Mutations in a nanobody designed against a Haemophilus ANR family transcriptional regulator

The target was an ANR family transcriptional regulator from Haemophilus.

Target sequence: MNKTRLKSYLEHANPAKESEQQGNYGLAAKRWRSAWIAAPTETQTNWSFARAEYCFKKAIEEGQIKLEKTRQYDFKQFMGKRDE

Starting nanobody, numbered sequentially along the chain: EVQLVESGGGLVQPGGSLRLSCAASGFTISDAWMSWVRQAPGKGLEWIGTIEDGGSTYYNPSLKSLVTISRDNSKNTLYLQMNSLRAEDTATYYCAAYVFYYDGGKLTIGYYWGQGTTVTVSS

Folding the sequences together gives this model.
Amino acid sequence: MNKTRLKSYLEHANPAKESEQQGNYGLAAKRWRSAWIAAPTETQTNWSFARAEYCFKKAIEEGQIKLEKTRQYDFKQFMGKRDE
Amino acid sequence: EVQLVESGGGLVQPGGSLRLSCAASGFTISDAWMSWVRQAPGKGLEWIGTIEDGGSTYYNPSLKSLVTISRDNSKNTLYLQMNSLRAEDTATYYCAAYVFYYDGGKLTIGYYWGQGTTVTVSS
Repeated sequence: MNKTRLKSYLEHANPAKESEQQGNYGLAAKRWRSAWIAAPTETQTNWSFARAEYCFKKAIEEGQIKLEKTRQYDFKQFMGKRDE
Repeated sequence: EVQLVESGGGLVQPGGSLRLSCAASGFTISDAWMSWVRQAPGKGLEWIGTIEDGGSTYYNPSLKSLVTISRDNSKNTLYLQMNSLRAEDTATYYCAAYVFYYDGGKLTIGYYWGQGTTVTVSS
């Protein structure tokens, strides 16, 4: 077990879950995205990506994220998965 | 007003090296996630790498040995060093920012992209 990667993942995922439960979807999306890049397993990668996308969409709907540029945003195009 | 301005593109021969710059204004780059992204002619966007607000760097695994991302916080400028360039590295290179604001008890996130700088790798 890679304890460093698991610890890094949980340090992002646990606060992401808390932010999401509180309705702070902007912060949750940021934290889930950090968890996604840190994820040590495919299951955690898929889960954190799905949560990040949900929270990002929710944050936009609720006005918690403001986009000022015209280029369409896709997080995988902005930030990919970390290489070990 | 937030602006990202890329520079340093141009024509370079195969095997050459190039450093691109991205001058940021309207926010402090050490408060943001900054990325380099490229688009080859006729292709989609390809993520190159990201530097997080705390300074950690992450790279596309297929490019990791060829590129280095750095920043100079005193100049509010992001850099991309590219080495051993090949024809397939011909693309428009974009600087992008994921900027965080704490506003009235909630986190507001802004996304910004530059206009791009073109790199042509050709004999």

All structures and binding outcomes described here were predicted by computation, and none was measured in an assay.

Step 1 was L107D, and the variant's predicted binding was impaired. Leu107, in the binder's CDR3, had rested against the target's Leu27 and Lys30. With aspartate there, no reliable bound arrangement emerged. A short, charged side chain was probably a poor substitute against nonpolar surface, even with a lysine nearby.

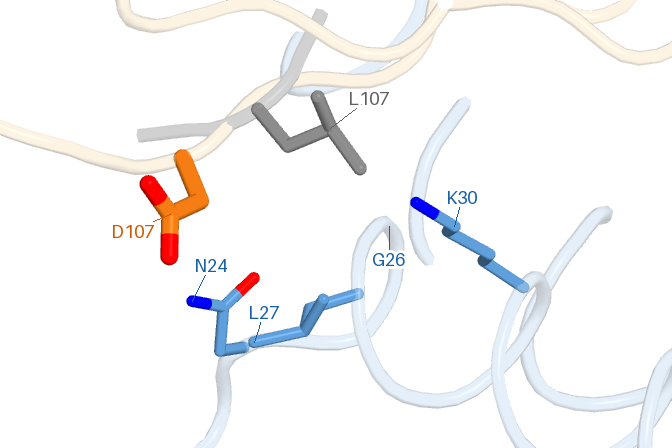
L107D near target Asn24, Leu27 and Lys30, with the old side chain in gray, the new one in orange and target residues in blue. These views use one predicted model apiece and draw its polar contacts as dashes; the description keeps to bonds found in a majority of the models.

With Y58E + F100Y introduced in step 2, the computed affinity fell. The binder's Tyr58, in CDR2, had covered target Ile37 and Met79, while its Phe100, in CDR3, had lain against target Lys30. The variant could not be placed with confidence. Putting a charge beside two hydrophobic residues was a plausible cause, but the added hydroxyl at position 100 could also have mattered.

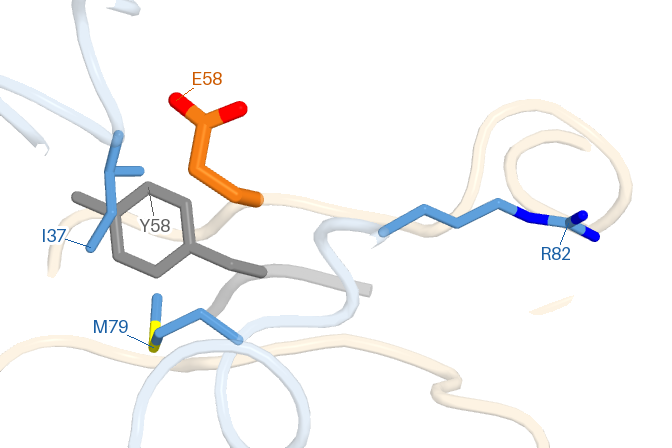
Y58E with target Ile37, Met79 and Arg82.

In step 3, the CDR1 change W33Y + S35R was neutral for predicted binding. The binder's smaller Tyr33 still touched target Lys30 and Arg33 but no longer reached Phe75, Phe78 or Met79. Its Arg35 kept serine's hydrogen bond to the backbone of target Phe78 and added one to that of Gln77. Elsewhere, binder Glu52 gained a salt bridge to target Arg33, while binder Trp47 let go of target Phe78. Gains and losses apparently balanced, and neither mutation was kept.

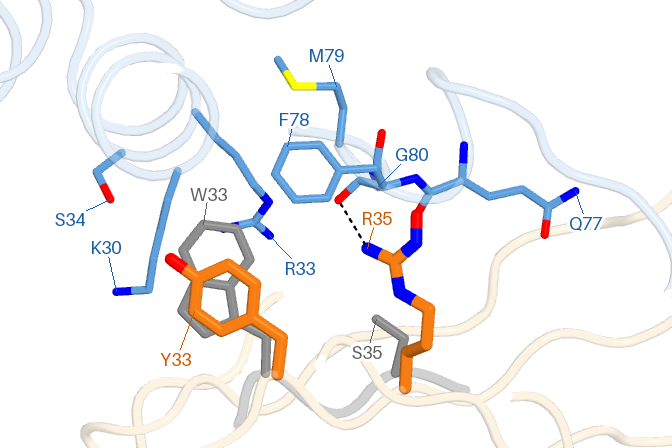
W33Y + S35R with target Lys30, Arg33, Gln77, Phe78 and Met79.

Step 4 gave the W33E + Y111I variant, predicted to associate about as readily as the running best. Binder Glu33 traded tryptophan's broad packing for a salt bridge to target Arg33. In CDR3, Tyr111 had touched target Leu67 and Tyr73, whereas Ile111 met target Ile65, Tyr73 and Phe78 and formed a backbone hydrogen bond with Lys66. The binder also shifted on the target, which may have helped it accommodate the pair. The starting design remained the running best.

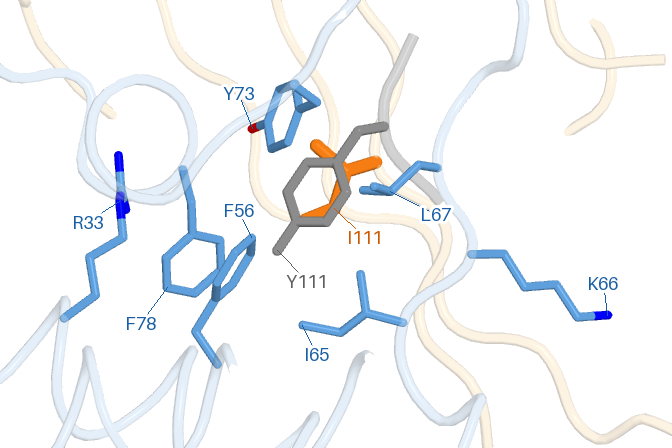
Y111I with target Ile65, Lys66, Leu67, Tyr73 and Phe78.

With L107K in step 5, modelled binding weakened. Leucine's contacts with target Leu27 and Lys30 gave way to an uncertain binding mode. Since both charges had now fared poorly here, loss of the leucine's fit was a better explanation than repulsion from target Lys30 alone.

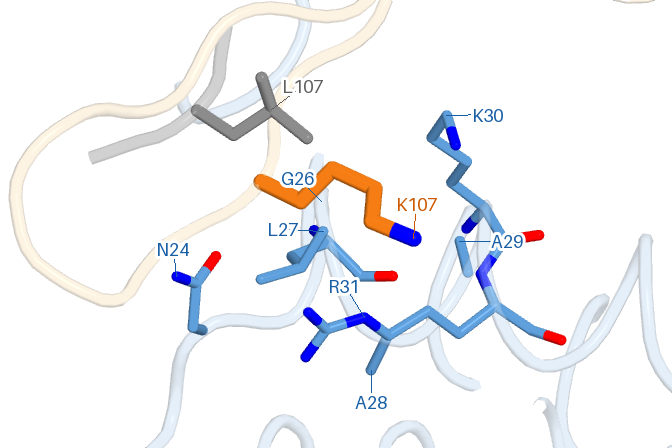
L107K laid onto the earlier design's pose, with target Leu27, Lys30 and Arg31.

Step 6 was Y58V + F100Q, and in terms of predicted binding this variant was impaired. It removed the aromatic rings that had met target Ile37, Met79 and Lys30, and no dependable complex was found. Valine is hydrophobic but may have been too short, or glutamine too polar; the pairing left this open.

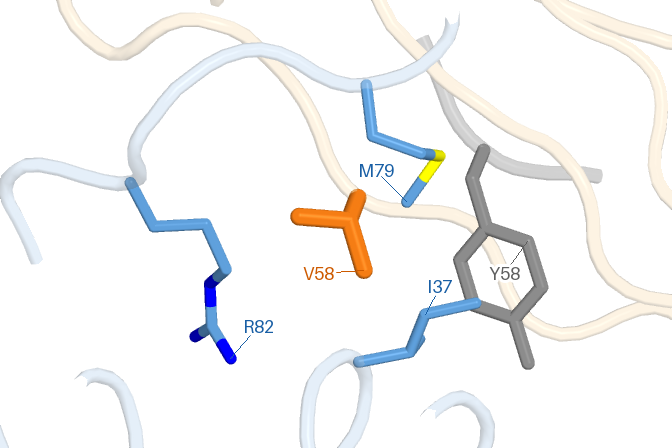
Y58V with target Ile37, Met79 and Arg82.

With G110H + Y111F introduced in step 7, the predicted affinity rose sharply. In CDR3, Gly110 had only grazed target Lys66, and His110 now laid a side chain against it. Binder Phe111 retained the contacts with target Leu67 and Tyr73 and gained a backbone hydrogen bond with Lys66. The binder's Leu45, Glu52 and Pro61 also picked up target Tyr73, Arg33 and Lys81, respectively, while its Trp33 lost target Met79 and its Ser35 lost target Phe78. Closer pairing of CDR3 with the target's strand was a likely reason, though neither mutation could be credited alone. This variant became the running best.

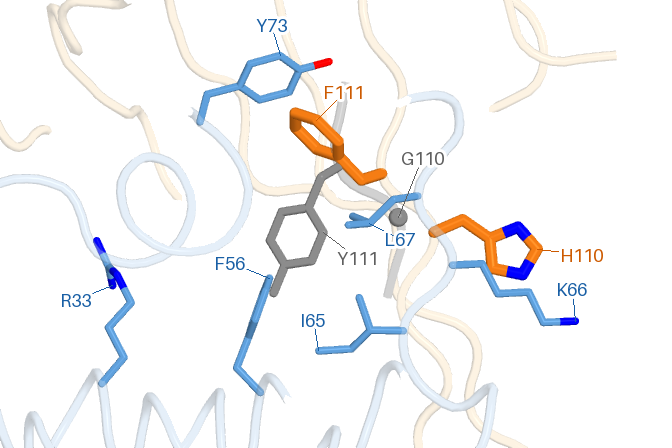
G110H + Y111F with target Ile65, Lys66, Leu67 and Tyr73.

The I109T + H110D change in step 8 badly hurt predicted binding. Binder Ile109 had sat against target Gly26 and Ile65, with its backbone bonded to target Gln64 and Lys66, and binder His110 had leaned on that same lysine. The variant had no well-defined placement. Losing nonpolar and ring surface along the strand probably cost more than an acid near the lysine could repay.

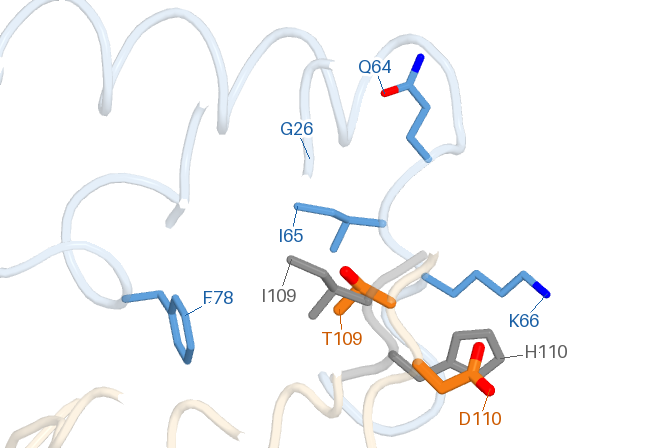
I109T + H110D with target Gly26, Gln64, Ile65 and Lys66.

Step 9 produced F111D, which was expected to associate far less readily than the running best. Binder Phe111 had packed against target Leu67 and Tyr73, and its replacement left no credible bound structure. Tyrosine, isoleucine and phenylalanine had all been accommodated here, suggesting a need for hydrophobic bulk that aspartate could not meet.

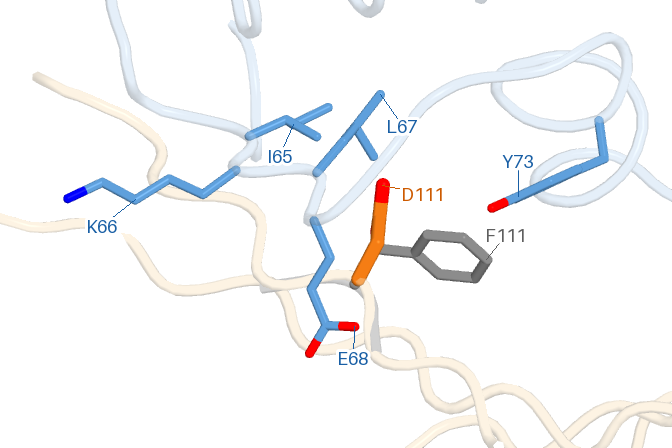
F111D laid onto the earlier design's pose, with target Lys66, Leu67 and Tyr73.

With Y112P in step 10, computed binding weakened greatly. Tyr112 of CDR3 had lain along target Glu68, which proline scarcely reached. Binder Leu45 also lost target Tyr73, and binder Gly105 lost its backbone hydrogen bond to target Asn24. Besides removing a large ring, proline restricts the backbone and may have distorted the loop.

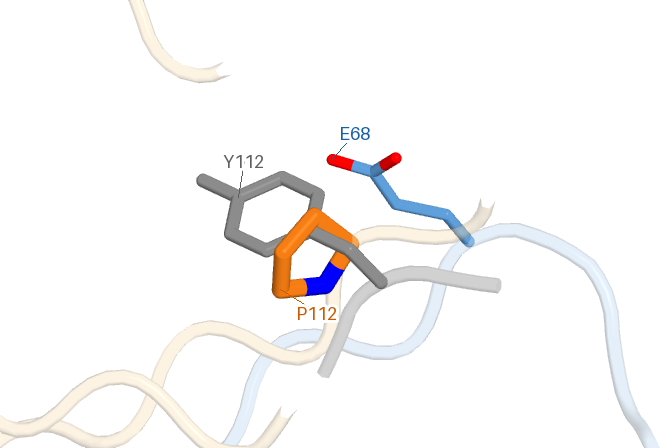
Y112P with target Glu68.

Step 11 was L107N, and its predicted binding was severely impaired. In the running best, Leu107 touched target Leu27 and hydrogen-bonded through its backbone to target Asn24. Asparagine merely rested against Asn24, and the binder's Gly105 and Lys106 lost their respective contacts with target Asn24 and Gln64. Even an uncharged polar residue of similar size thus seemed unable to replace leucine's hydrophobic contact.

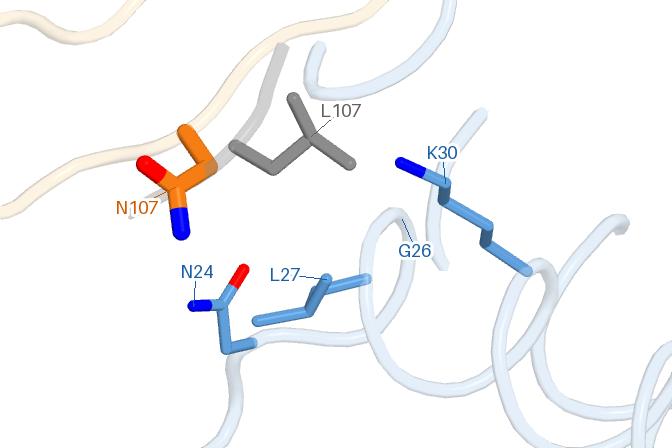
L107N with target Asn24, Gly26, Leu27 and Lys30.

With G105N introduced in step 12, the modelled affinity rose. Asn105 in CDR3 made the same backbone hydrogen bond to target Asn24 as glycine had, so the contacts did not explain the gain. One possibility was that asparagine, which tolerates many of glycine's turn conformations, made the loop less flexible. The mutation joined G110H + Y111F in the running best.

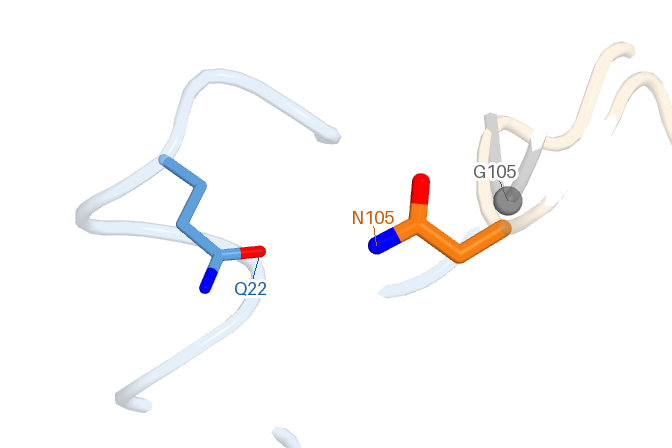
G105N with target Gln22.

The Y98F change in step 13 was neutral for predicted binding. Tyr98 of CDR3 had hydrogen-bonded to the backbone of target Asp74 and Phe78. Phenylalanine gave up those bonds but stayed against target Phe78 and also touched Gln77, suggesting that the hydroxyl was dispensable while the ring remained. The mutation was not carried forward.

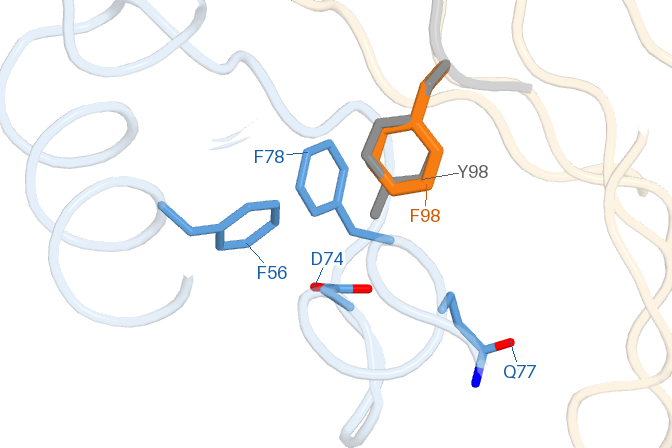
Y98F with target Asp74, Gln77 and Phe78.

Step 14 yielded K106L + I109P, predicted to associate much less readily than the running best. Binder Lys106 had only brushed target Asn24, whereas binder Ile109 had gripped the target's strand through both side chain and backbone. No convincing complex remained. Proline lacks the amide hydrogen used in strand pairing, making it the likelier cause, though it was not tested alone.

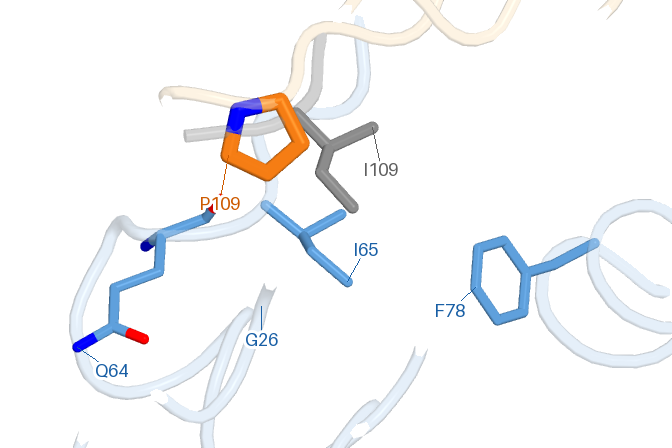
I109P laid onto the earlier design's pose, with target Gly26, Gln64 and Ile65.

With Y58F + Y102T in step 15, predicted binding weakened markedly. Binder Phe58 kept tyrosine's contact with target Ile37. In CDR3, Tyr102 had lightly touched target Leu27 and Lys30, and threonine made no lasting contact. Binder Asp53 even gained a salt bridge to target Lys30. These modest differences did not account for so large a drop.

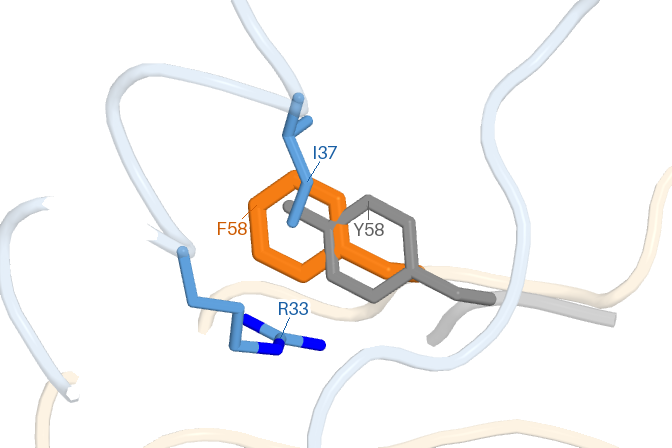
Y58F with target Arg33 and Ile37.

Step 16 repeated L107D on the current running best, and computed binding was heavily impaired. Leucine had supplied packing against target Leu27 and a backbone hydrogen bond to target Asn24, while the aspartate variant again could not be positioned reliably. The mutations kept since step 1 had evidently not relaxed the preference at this site.

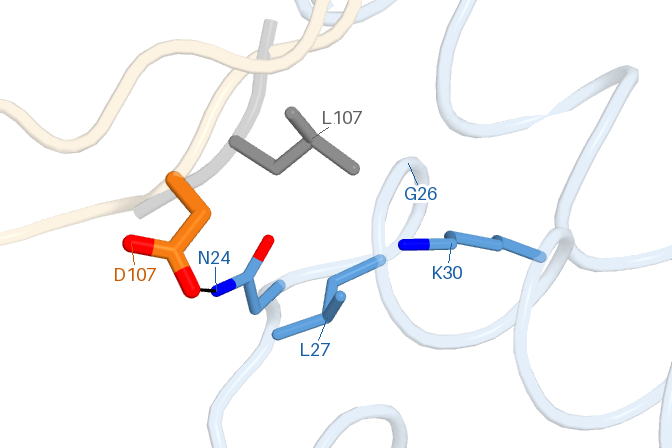
L107D with target Asn24, Gly26, Leu27 and Lys30.

With T108S introduced in step 17, the expected affinity fell steeply. Thr108 of CDR3 had nestled against target Gln64 and Lys66, but serine only skimmed Gln64. The missing methyl group probably mattered both for packing and because β-branched residues favor the extended backbone needed beside a strand.

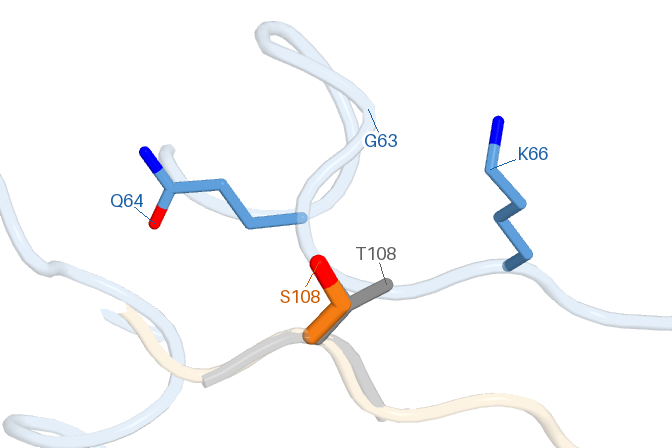
T108S with target Gly63, Gln64 and Lys66.

The Y58R + Y102S change in step 18 greatly hurt modelled binding. Binder Arg58 still reached target Ile37, but binder Ser102 lost tyrosine's faint contacts with target Leu27 and Lys30. The salt bridge from framework Lys64 to target Asp83 also disappeared. As in step 15, a small residue had replaced the binder's Tyr102, which may have supported the loop's shape, but both steps also altered position 58.

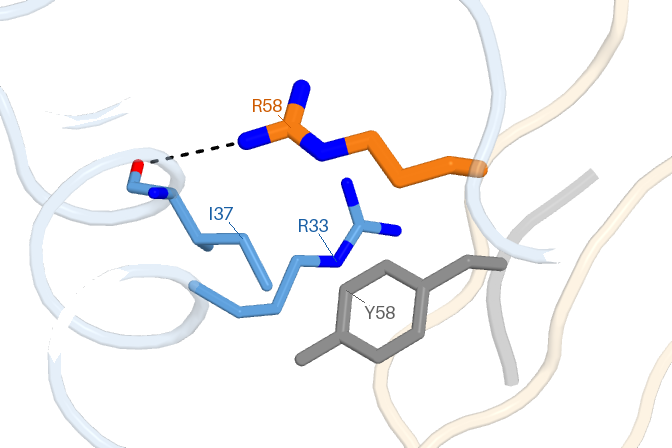
Y58R with target Arg33 and Ile37.

The best design overall came from step 12 and carried G105N + G110H + Y111F. It was predicted to bind far better than the starting nanobody, with moderate confidence in the modelled interface.

Final sequence: EVQLVESGGGLVQPGGSLRLSCAASGFTISDAWMSWVRQAPGKGLEWIGTIEDGGSTYYNPSLKSLVTISRDNSKNTLYLQMNSLRAEDTATYYCAAYVFYYDGNKLTIHFYWGQGTTVTVSS

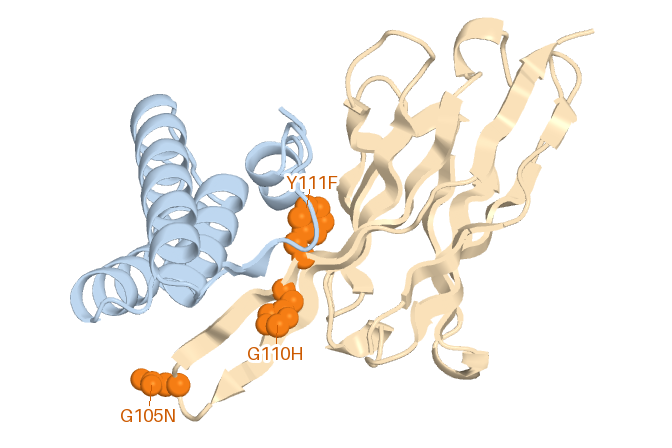
The whole final complex, with the target in pale blue, the binder in pale orange and the side chains of G105N + G110H + Y111F as orange spheres.

The predictions favored a binder whose CDR3 ran alongside target Gln64 to Glu68, paired through the backbone at binder positions 109 and 111. On the binder, they favored hydrophobic Leu107 against target Leu27, β-branched Thr108 and Ile109 along the strand, His110 together with Phe111 over target Lys66 and Leu67, and Tyr112 beside target Glu68. Asparagine was preferred to glycine at position 105. Binder Trp33 and Tyr98 contacted target Phe78 but were more forgiving, the former in paired mutations and the latter with its ring retained.

The predictions argued against charged or polar residues at binder position 107, aspartate at 111, serine at 108, and proline in or next to the paired stretch. They also favored keeping the binder's Tyr58, Phe100 and Tyr102, although these were changed only in pairs and their separate contributions remained unresolved.